The target is the Rieske (2Fe-2S) protein from Pseudomonas, possibly just one domain of it, and the binder is an antibody Fv with a VH and a VL chain, each numbered sequentially from its first residue.

Target: MNTAREVATDAPYIDVMAAADLPPGTQCVHVIGTRRVLLCHPQGQGIFAVSDMCPHARQPLSGGTMNGSSITCLKHGARFDLGNGQPLNGVCKKALQTFEIRIRDERIEVFLPVAP

Starting binder: VH: EVQLQESGPSLVKPSQTLSLTCSVTGDSVTSNDWSWIRKFPGNKLEYMGYINDDGFLDYHPSLKSRISITRDTSKNQYYLQLNSVTTEDTATYYCASDLEGVWGAGTTVTVSS VL: DIVLTQSPATLSVTPGDSVSLSCRASQSVLTVLHWYQQKSHESPRLLIKYASERASGIPSRFSGSGSGTDFTLSINSVETEDFGMYFCQQGLASPDTFGGGTKLEIK

A model of the two together, with the target as the first chain:
């Protein structure tokens, strides 16, 4: 990844989409710079932001089955907790990267920490 | 920039094992998903399988009983073995990096007695 | 396996024309559909990833669109260097699969 970016230590929340456009049970992918971010709104849960790249197969997680606060990769069945990224079954050993979110003025904003 | 080059025999007899080498430069063989893809006569492409940075293997189901993908980190190479070949395995074989979508130049393998 | 059907098989055009190449999937691949170019005696080259994202270094005359089952690669104002084969690939479901290709040729 790029480590030469000039992003400050207070990297901002990035405005992504209207919260109303991500109803419960849906997902949406956004490309922010070079990063693919998957927003997930599982039924009965809050909204989560994770990397769209499954760490197991380096394939998109988008379209993966959501159950409670978990998502399952369609390709090989790796399952991850959306809140903390922990692998939930024995398919993958690596954690899924997660991002903090907030809703401001009815917009979903994602905090994208800068990797130097 | 990542570069890949296939090497191996151009002719293999039926029932033998086809063995190919992919030499990787510009990236570590442990830093990517490395795949093998073949193009049959008539321009049909088949994704044969890959090995990821952790050594996880994903093989095309129709090849699973006779394919093996391995790597050697000290040589920065990864390999294809395809057992029990038939004339239907005649193809141009490519190695490729999944993240960059970069392919080698390809090596043509003919399976013939 | 997900079957990708590309059409037309051959497309004959004059430099400067704008063209569209089609890729249809037998079931939804969402947006996990990539486009490659392969010229004679060259390695395949990634043009478009995830249906619509241009790969690094790809000229803006190339664009992709579509989701689900129907995808299009568009080339605005074809240049002489653009002639060759074009393949689509889906990466949503294992095994990955490719379309049969479209040959873009001068005429």
């Amino acid at each position: 990844m790029n480590t030469a970016r000039e992003v400050a230590t207070d990297a901002p929340y990035i405005d992504v989409m209207a919260a109303a456009d991500l109803p419960p049970g849906t997902q949406c992918v956004h490309v922010i710079g070079t990063r693919r971010v998957l927003l997930c709104h599982p039924q009965g849960q809050g909204i989560f932001a994770v990397s769209d790249m499954c760490p197991h197969a380096r394939q998109p997680l988008s379209g993966g089955t959501m159950n409670g606060s978990s998502i399952t990769c369609l390709k090989h069945g790796a399952r991850f907790d959306l809140g903390n990224g922990q692998p939930l079954n024995g398919v993958c050993k690596k954690a899924l990267q997660t991002f903090e979110i907030r809703i401001r003025d009815e917009r979903i904003e994602v905090f994208l920490p800068v990797a130097p | 920039e990542v570069q890949l080059q296939e090497s191996g025999p151009s002719l293999v007899k039926p029932s033998q094992t086809l063995s190919l080498t992919c030499s990787v430069t510009g990236d570590s063989v442990t830093s990517n998903d490395w795949s093998w893809i073949r193009k049959f006569p008539g321009n049909k492409l088949e994704y044969m399988g890959y090995i990821n940075d952790d050594g996880f293997l994903d093989y095309h189901p129709s090849l699973k009983s006779r394919i093996s993908i391995t790597r050697d980190t000290s040589k920065n190479q990864y390999y294809l073995q395809l057992n029990s070949v038939t004339t239907e395995d005649t193809a141009t074989y490519y190695c490729a990096s999944d993240l960059e979508g970069v392919w080698g130049a390809g090596t043509t393998v003919t399976v013939s007695s | 396996d997900i079957v990708l059907t590309q059409s037309p098989a051959t497309l004959s055009v004059t430099p400067g024309d704008s063209v569209s190449l089609s890729c249809r999937a037998s079931q939804s691949v969402l947006t996990v559909l990539h486009w490659y170019q392969q010229k004679s005696h060259e390695s395949p080259r990634l043009l478009i990833k995830y249906a619509s994202e241009r790969a690094s270094g790809i000229p803006s005359r190339f664009s992709g669109s579509g989701s689900g089952t129907d995808f299009t690669l568009s080339i605005n104002s074809v240049e002489t260097e653009d002639f060759g084969m074009y393949f689509c690939q889906q990466g949503l479901a294992s095994p990955d699969t490719f379309g049969g290709g479209t040959k873009l040729e001068i005429k």

Every structure and every effect on binding described here is the output of a prediction model; none of it has been measured in a laboratory.

Q: The first reference is the starting binder. Are VH D53S (CDR-H2) and VL Y50K (CDR-L2), made together, likely to make the binder stickier toward the target?

A: No, likely less sticky, so the reference stays as it is. D53S removes a negative charge, while Y50K trades an aromatic ring for a positive charge. Neither the reference nor the variant has a reliably modelled placement on the target, so the contacts can't explain the drop.

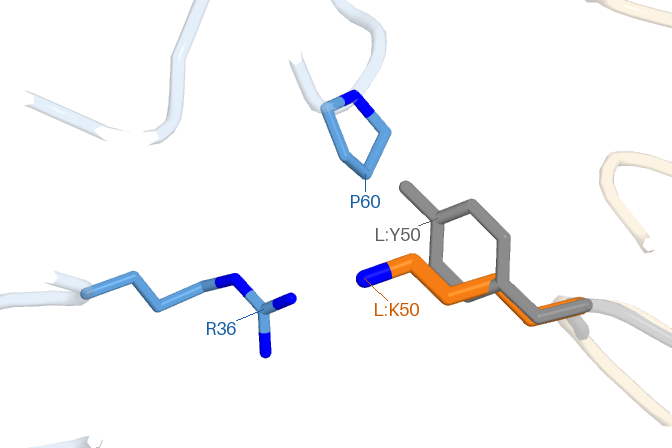
VL Y50K, with the old side chain in gray, the new one in orange and target residues R36 and P60 in blue; the old binder is laid onto the new pose. These views use one predicted model apiece and draw its polar contacts as dashes; the text counts only contacts that most of the models share.

Q: True or false: VH D53Y (CDR-H2) with VL L30V (CDR-L1) would boost the binder's affinity for the target.

A: False; predicted affinity goes down, and the reference is kept. D53Y replaces a small acid with a large aromatic, and L30V trims a nonpolar side chain. Again the model settles on no trustworthy pose before or after, so the cause stays open and neither swap can be singled out.

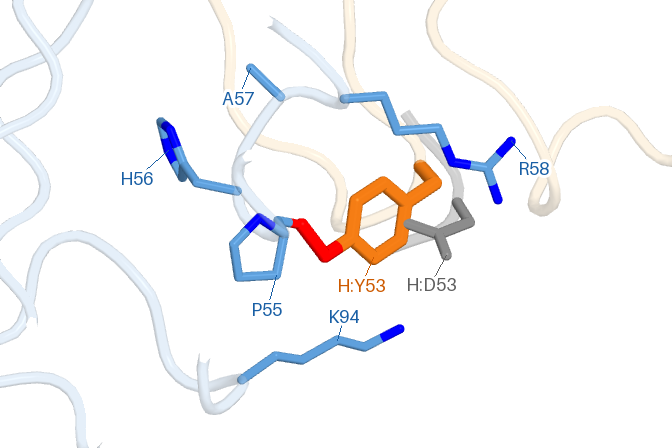
VH D53Y beside target residues P55, H56, A57, R58 and K94.

Q: Categorise the pair VH Y50F and VH D58N, both in CDR-H2: affinity-enhancing, affinity-reducing, or affinity-neutral.

A: Affinity-reducing, by prediction; the reference is unchanged. Y50F keeps the ring but drops its hydroxyl, and D58N keeps roughly the same size but loses the negative charge. Both swaps remove polar character, which may matter, but without a dependable pose on either side no contact can be shown to be lost.

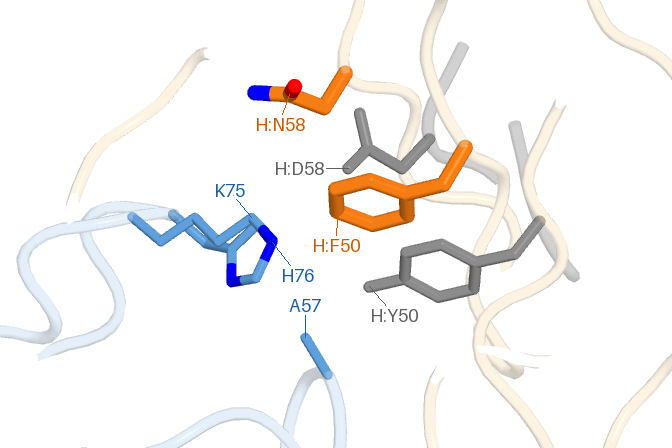
VH Y50F and D58N beside target residues A57, K75 and H76.

Q: Do VH D54Q and VH F56G, two more CDR-H2 swaps, disrupt the binder's association with the target?

A: Yes, association is predicted to be disrupted, and neither swap is carried forward. D54Q gives up a charge, and F56G removes an entire aromatic side chain. Losing that much surface could plausibly hurt, yet the placement is uncertain in both designs, and the two effects can't be separated.

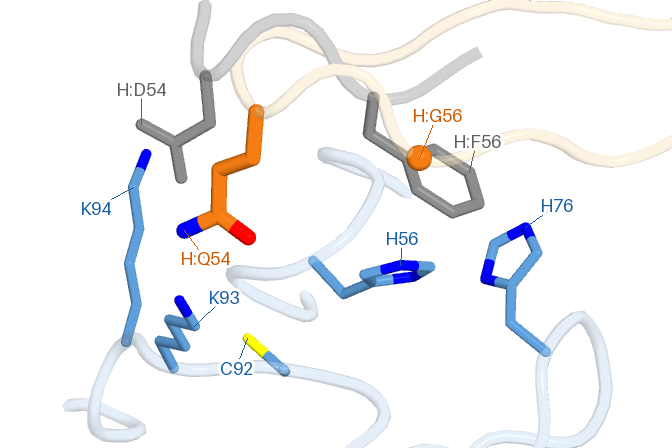
VH D54Q and F56G beside target residues H56, H76, C92, K93 and K94.

Q: True or false: VH D53L (CDR-H2) with VL G91M (CDR-L3) would cost the binder some of its binding to the target.

A: True, binding is predicted to be lost, so the reference holds. D53L puts a greasy side chain where an acid was, and G91M adds a long, flexible one where there was none. With no firm pose to compare, the contacts give no reason. This is, however, the third kind of replacement for D53 to rank lower, each time with a partner.

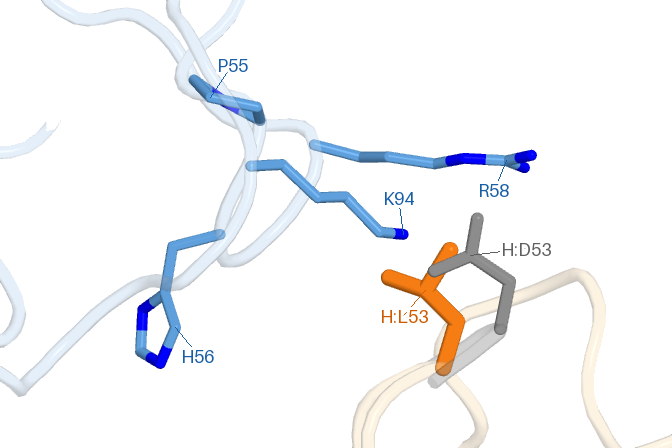
VH D53L beside target residues P55, H56, R58 and K94.

Q: What's the likely effect of VL Y50R (CDR-L2) together with VL L92K (CDR-L3)?

A: Likely a loss in binding, and the reference stays. The pair adds two positive charges to the light chain and removes an aromatic and a nonpolar side chain. Y50K also came out worse in the first round, again with a partner. No confident interface is modelled for either design, so any link to the target's own charges remains a guess.

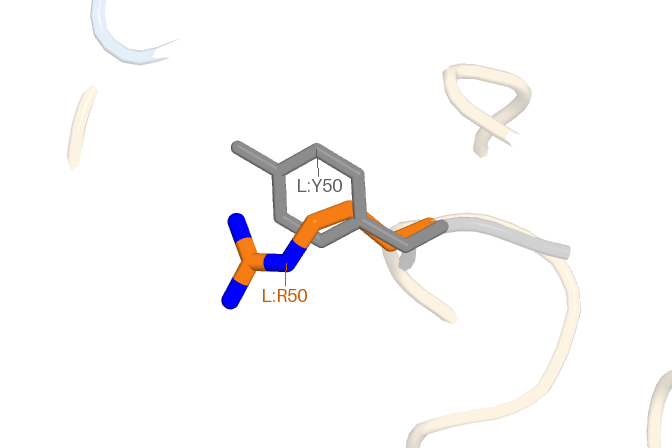
VL Y50R, with the old binder laid onto the new pose; no target residue is close enough to be drawn.

Q: Is VH D54W (CDR-H2) with VL L92I (CDR-L3) likely to make the binder stickier toward the target?

A: No, likely less sticky; the reference is still the starting binder. D54W exchanges a small acid for a bulky aromatic, while L92I merely reshapes a nonpolar side chain of the same size. The bigger chemical change is at VH 54, but with no reliable pose this round alone can't assign the blame.

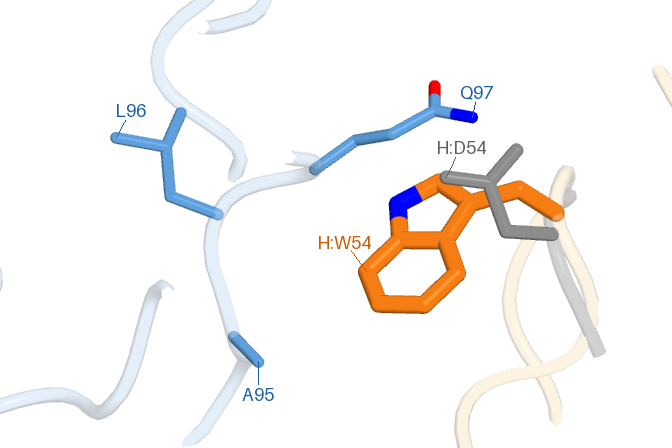
VH D54W beside target residues A95, L96 and Q97, with the old binder laid onto the new pose.

Q: True or false: VH D54E (CDR-H2) with VL L92I (CDR-L3) would boost the binder's affinity for the target.

A: True, predicted affinity goes up, and both swaps enter the reference. A dependable pose now appears. VH E54 lies against the target's K93 and K94 and its side chain hydrogen-bonds to their backbone, while VL I92 rests on the target's L74. The previous round carried the same L92I, so the two variants differ only at VH 54, where E ranks above W; an acid plausibly suits the two lysines. How much L92I adds is unknown.

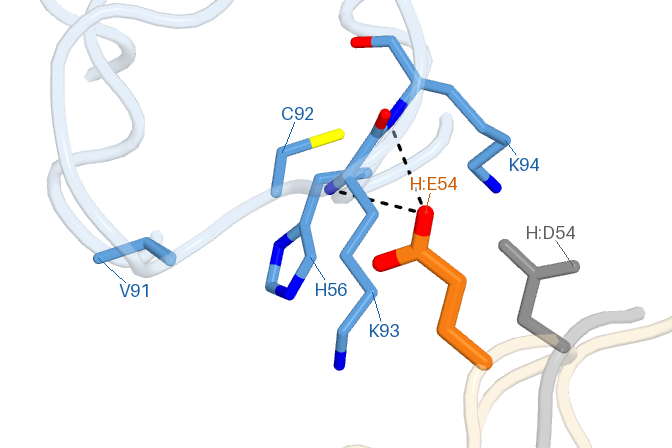
VH D54E beside target residues H56, V91, C92, K93 and K94.

Q: Categorise VH T30S (CDR-H1) with VL A93F (CDR-L3): affinity-enhancing, affinity-reducing, or affinity-neutral.

A: Affinity-enhancing, by prediction, and both are carried forward. VH 30 has no lasting target contact as either T or S. At VL 93, A only grazes the target's K75, and F grazes L74 as well. A larger nonpolar side chain near L74 may help, but the contacts are too light to settle the matter.

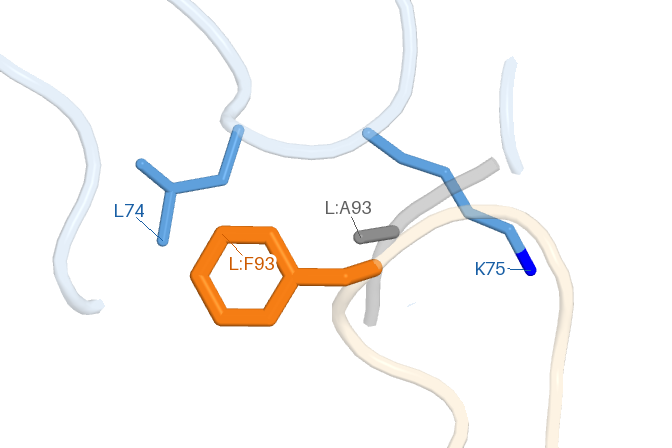
VL A93F beside target residues L74 and K75.

Q: Do VH F56Y (CDR-H2), VL L30Y (CDR-L1) and VL G91Q (CDR-L3), made together, disrupt the binder's association with the target?

A: No, association is predicted to be promoted, and all three join the reference. VH Y56 keeps F56's place against the target's H56 and H76. VL Y30 sits firmly on G63 and L74, where L30 made only glancing contact. VL Q91 keeps the backbone hydrogen bond to K75 and adds a side-chain one to Q59. Elsewhere, VH L99 now meets R58 and VL Y50 hydrogen-bonds to Q59, though VH D33 loses its packing against R58. The added contacts probably account for the gain, but it belongs to the trio.

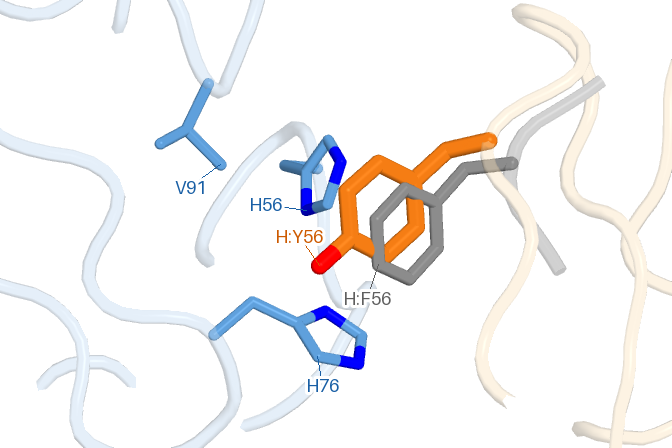
VH F56Y beside target residues H56, H76 and V91.

Q: True or false: VH Y56N (CDR-H2) with VL I92V (CDR-L3) would cost the binder some of its binding to the target.

A: True, and the predicted loss is large; the reference is retained. In it, VH Y56 lies against the target's two histidines, H56 and H76, and VL I92 against L74. The variant has no trustworthy pose at all. Y56N gives up an aromatic ring, while I92V only shortens a nonpolar side chain, so the former looks the likelier culprit, though the round doesn't isolate it.

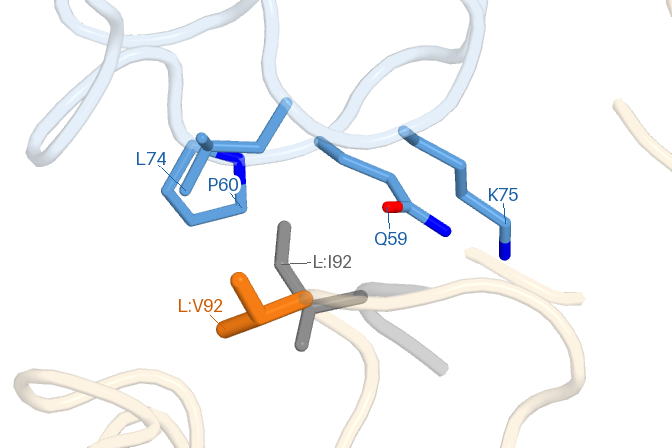
VL I92V beside target residues Q59, P60, L74 and K75.

Q: What's the likely effect of VH Y56L (CDR-H2), VL Y50F (CDR-L2) and VL F93K (CDR-L3) in combination?

A: Likely a large loss in binding, and the reference stands. VH Y56 again loses its ring beside the target's H56 and H76. VL Y50 packs on P60 and hydrogen-bonds to Q59, a bond F can't make with its side chain. VL F93 now rests properly on L74, and K would put a charge beside that nonpolar residue. Each change is a plausible cost, but the confident pose vanishes and the shares can't be divided.

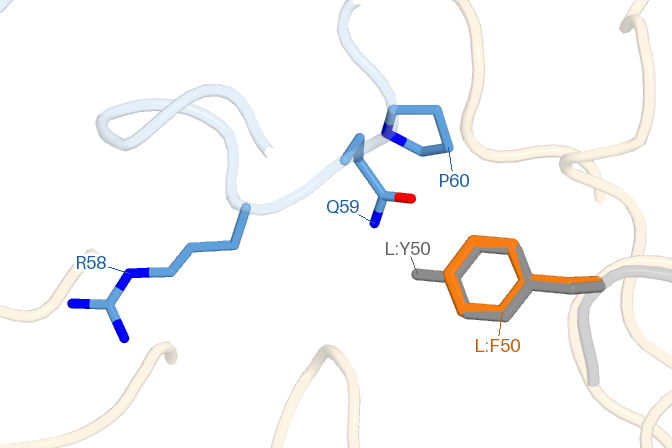
VL Y50F beside target residues R58, Q59 and P60, with the variant laid onto the earlier design's pose.

Q: Are VH D53E and VH D58F, both in CDR-H2, likely to make the binder stickier toward the target?

A: No, likely less sticky, so neither is kept. In the reference, VH D53 forms salt bridges with the target's R58 and K94, and D58 hydrogen-bonds to H76. In the variant the binder adopts a different pose: E53 touches K94 and bonds to the backbone of A95, while F58 finds no steady partner. Even a swap that preserves the charge at 53 comes with lost salt bridges here, although D58F may share the blame.

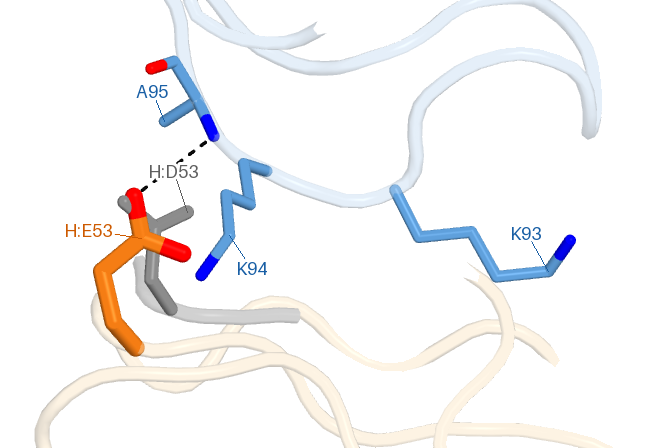
VH D53E beside target residues K93, K94 and A95, with the old binder laid onto the new pose.

Q: True or false: VH D98T (CDR-H3) with VL Y30F (CDR-L1) would boost the binder's affinity for the target.

A: True, predicted affinity goes up, and both swaps are carried forward. VH 98 has no steady target contact before or after. VL F30 stays against the target's G63 and L74 just as Y30 did, so the hydroxyl seems dispensable there. The listed contacts don't explain the improvement, and it can't be credited to either swap.

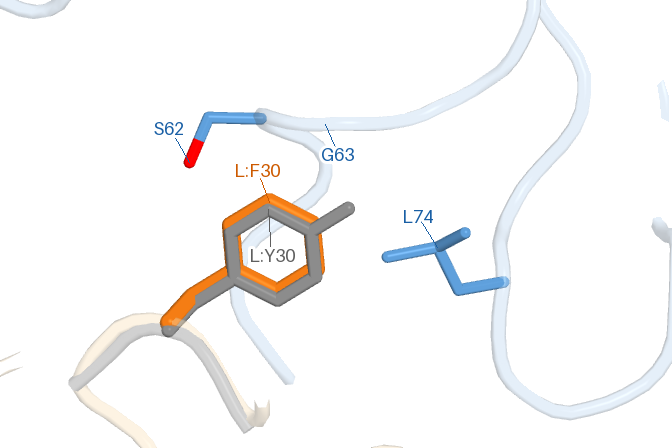
VL Y30F beside target residues S62, G63 and L74.

Q: Categorise VH L99V (CDR-H3), made alone: affinity-enhancing, affinity-reducing, or affinity-neutral.

A: Affinity-enhancing, by prediction, and V99 joins the reference. As the only change, it earns the credit. V99 is smaller but still rests on the target's R58. Meanwhile VH E54 gains a salt bridge with K94 and a hydrogen bond to that residue's backbone. The slimmer side chain may let the loops settle slightly differently, but that is only an inference.

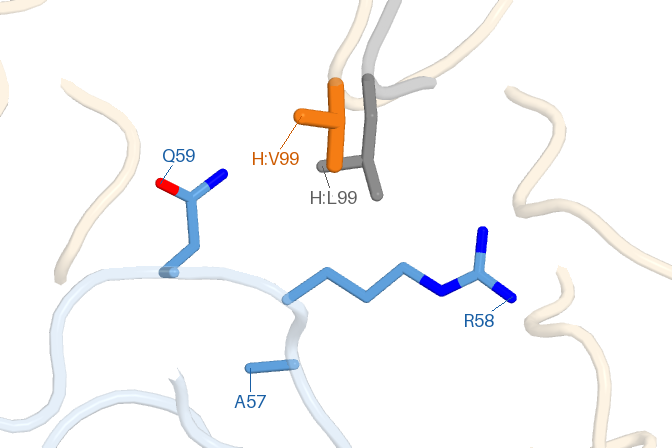
VH L99V beside target residues A57, R58 and Q59.

Q: Do VL F30S (CDR-L1) and VL I92Y (CDR-L3) disrupt the binder's association with the target?

A: Yes, association is predicted to be disrupted, and the reference is unchanged. F30 covers the target's G63 and L74, whereas S30 reaches nothing steadily. Y92 keeps its contact with L74 and even adds a hydrogen bond to the backbone of S62. That gain evidently doesn't make up for the whole change, and the lost nonpolar contact at VL 30 is the likeliest reason.

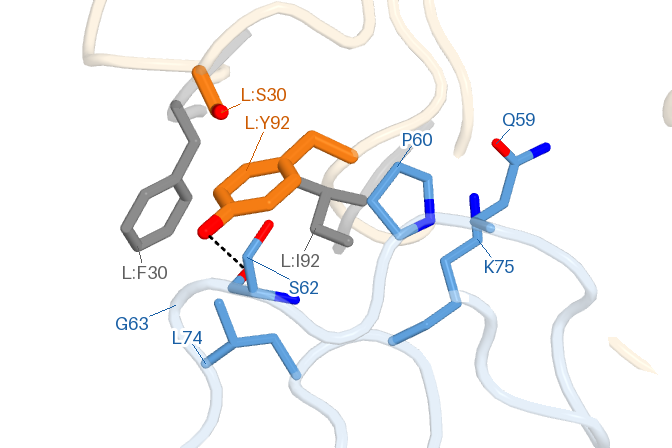
VL F30S and I92Y beside target residues Q59, P60, S62, G63, L74 and K75.

Q: True or false: VL E53Y (CDR-L2) with VL S94T (CDR-L3) would cost the binder some of its binding to the target.

A: True, binding is predicted to be lost, and the reference stays. E53 has no steady contact, and Y53 only brushes the target's R36. S94 lightly meets K75 and H76, while T94 keeps just the first. E53Y also removes a negative charge from a binder facing a basic surface, but contacts this faint don't really explain the result.

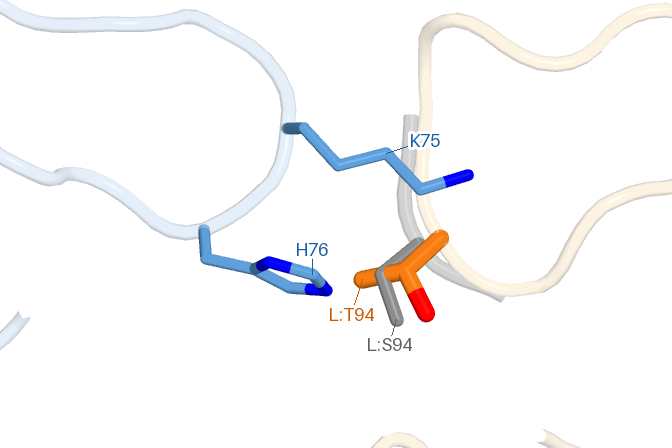
VL S94T beside target residues K75 and H76.

Q: Which design finishes as the best?

A: The one set by VH L99V, which is predicted to bind far better than the starting binder. Relative to that start, it carries VH T30S, D54E, F56Y, D98T and L99V, and VL L30F, G91Q, L92I and A93F.

Final binder: VH: EVQLQESGPSLVKPSQTLSLTCSVTGDSVSSNDWSWIRKFPGNKLEYMGYINDEGYLDYHPSLKSRISITRDTSKNQYYLQLNSVTTEDTATYYCASTVEGVWGAGTTVTVSS VL: DIVLTQSPATLSVTPGDSVSLSCRASQSVFTVLHWYQQKSHESPRLLIKYASERASGIPSRFSGSGSGTDFTLSINSVETEDFGMYFCQQQIFSPDTFGGGTKLEIK

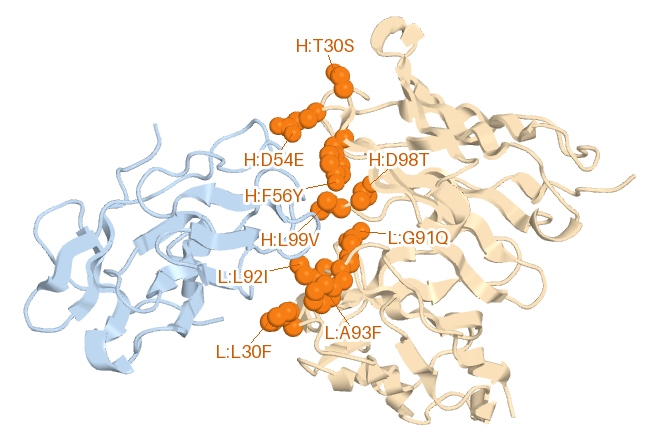
The whole final complex, with the target in pale blue, the binder in pale orange and the side chains that differ from the start as orange spheres.

Q: What does this target want from a binder?

A: The predictions favor acids on the heavy chain facing the target's basic patch. VH D33 and D53 pair with R58, and D53 and E54 with K94. At VH 53, S, Y, L and E all rank lower, and at VH 54 so do Q and W; most of these came with partners, but W and E at 54 were compared on equal terms.

Next to that patch, the target's H56 and H76 favor an aromatic at VH 56. Y sits in the best design and F holds the same contacts, while G, N and L all appear in weaker variants. VH Y50 and D58 also meet H76, and their replacements fare worse, though never when tested alone.

The light chain is favored when it offers nonpolar side chains to L74: F at 30, I at 92 and F at 93. VL Y50 serves P60 and Q59 with both ring and hydroxyl, Q91 adds a polar link to Q59, and D96 forms a salt bridge with K75.

What the predictions advise against is positive charge at VL 50, 92 or 93, a small polar side chain at VL 30, and loss of the ring at VH 56. Since most swaps were made in company, these are leanings to test one at a time, not settled rules.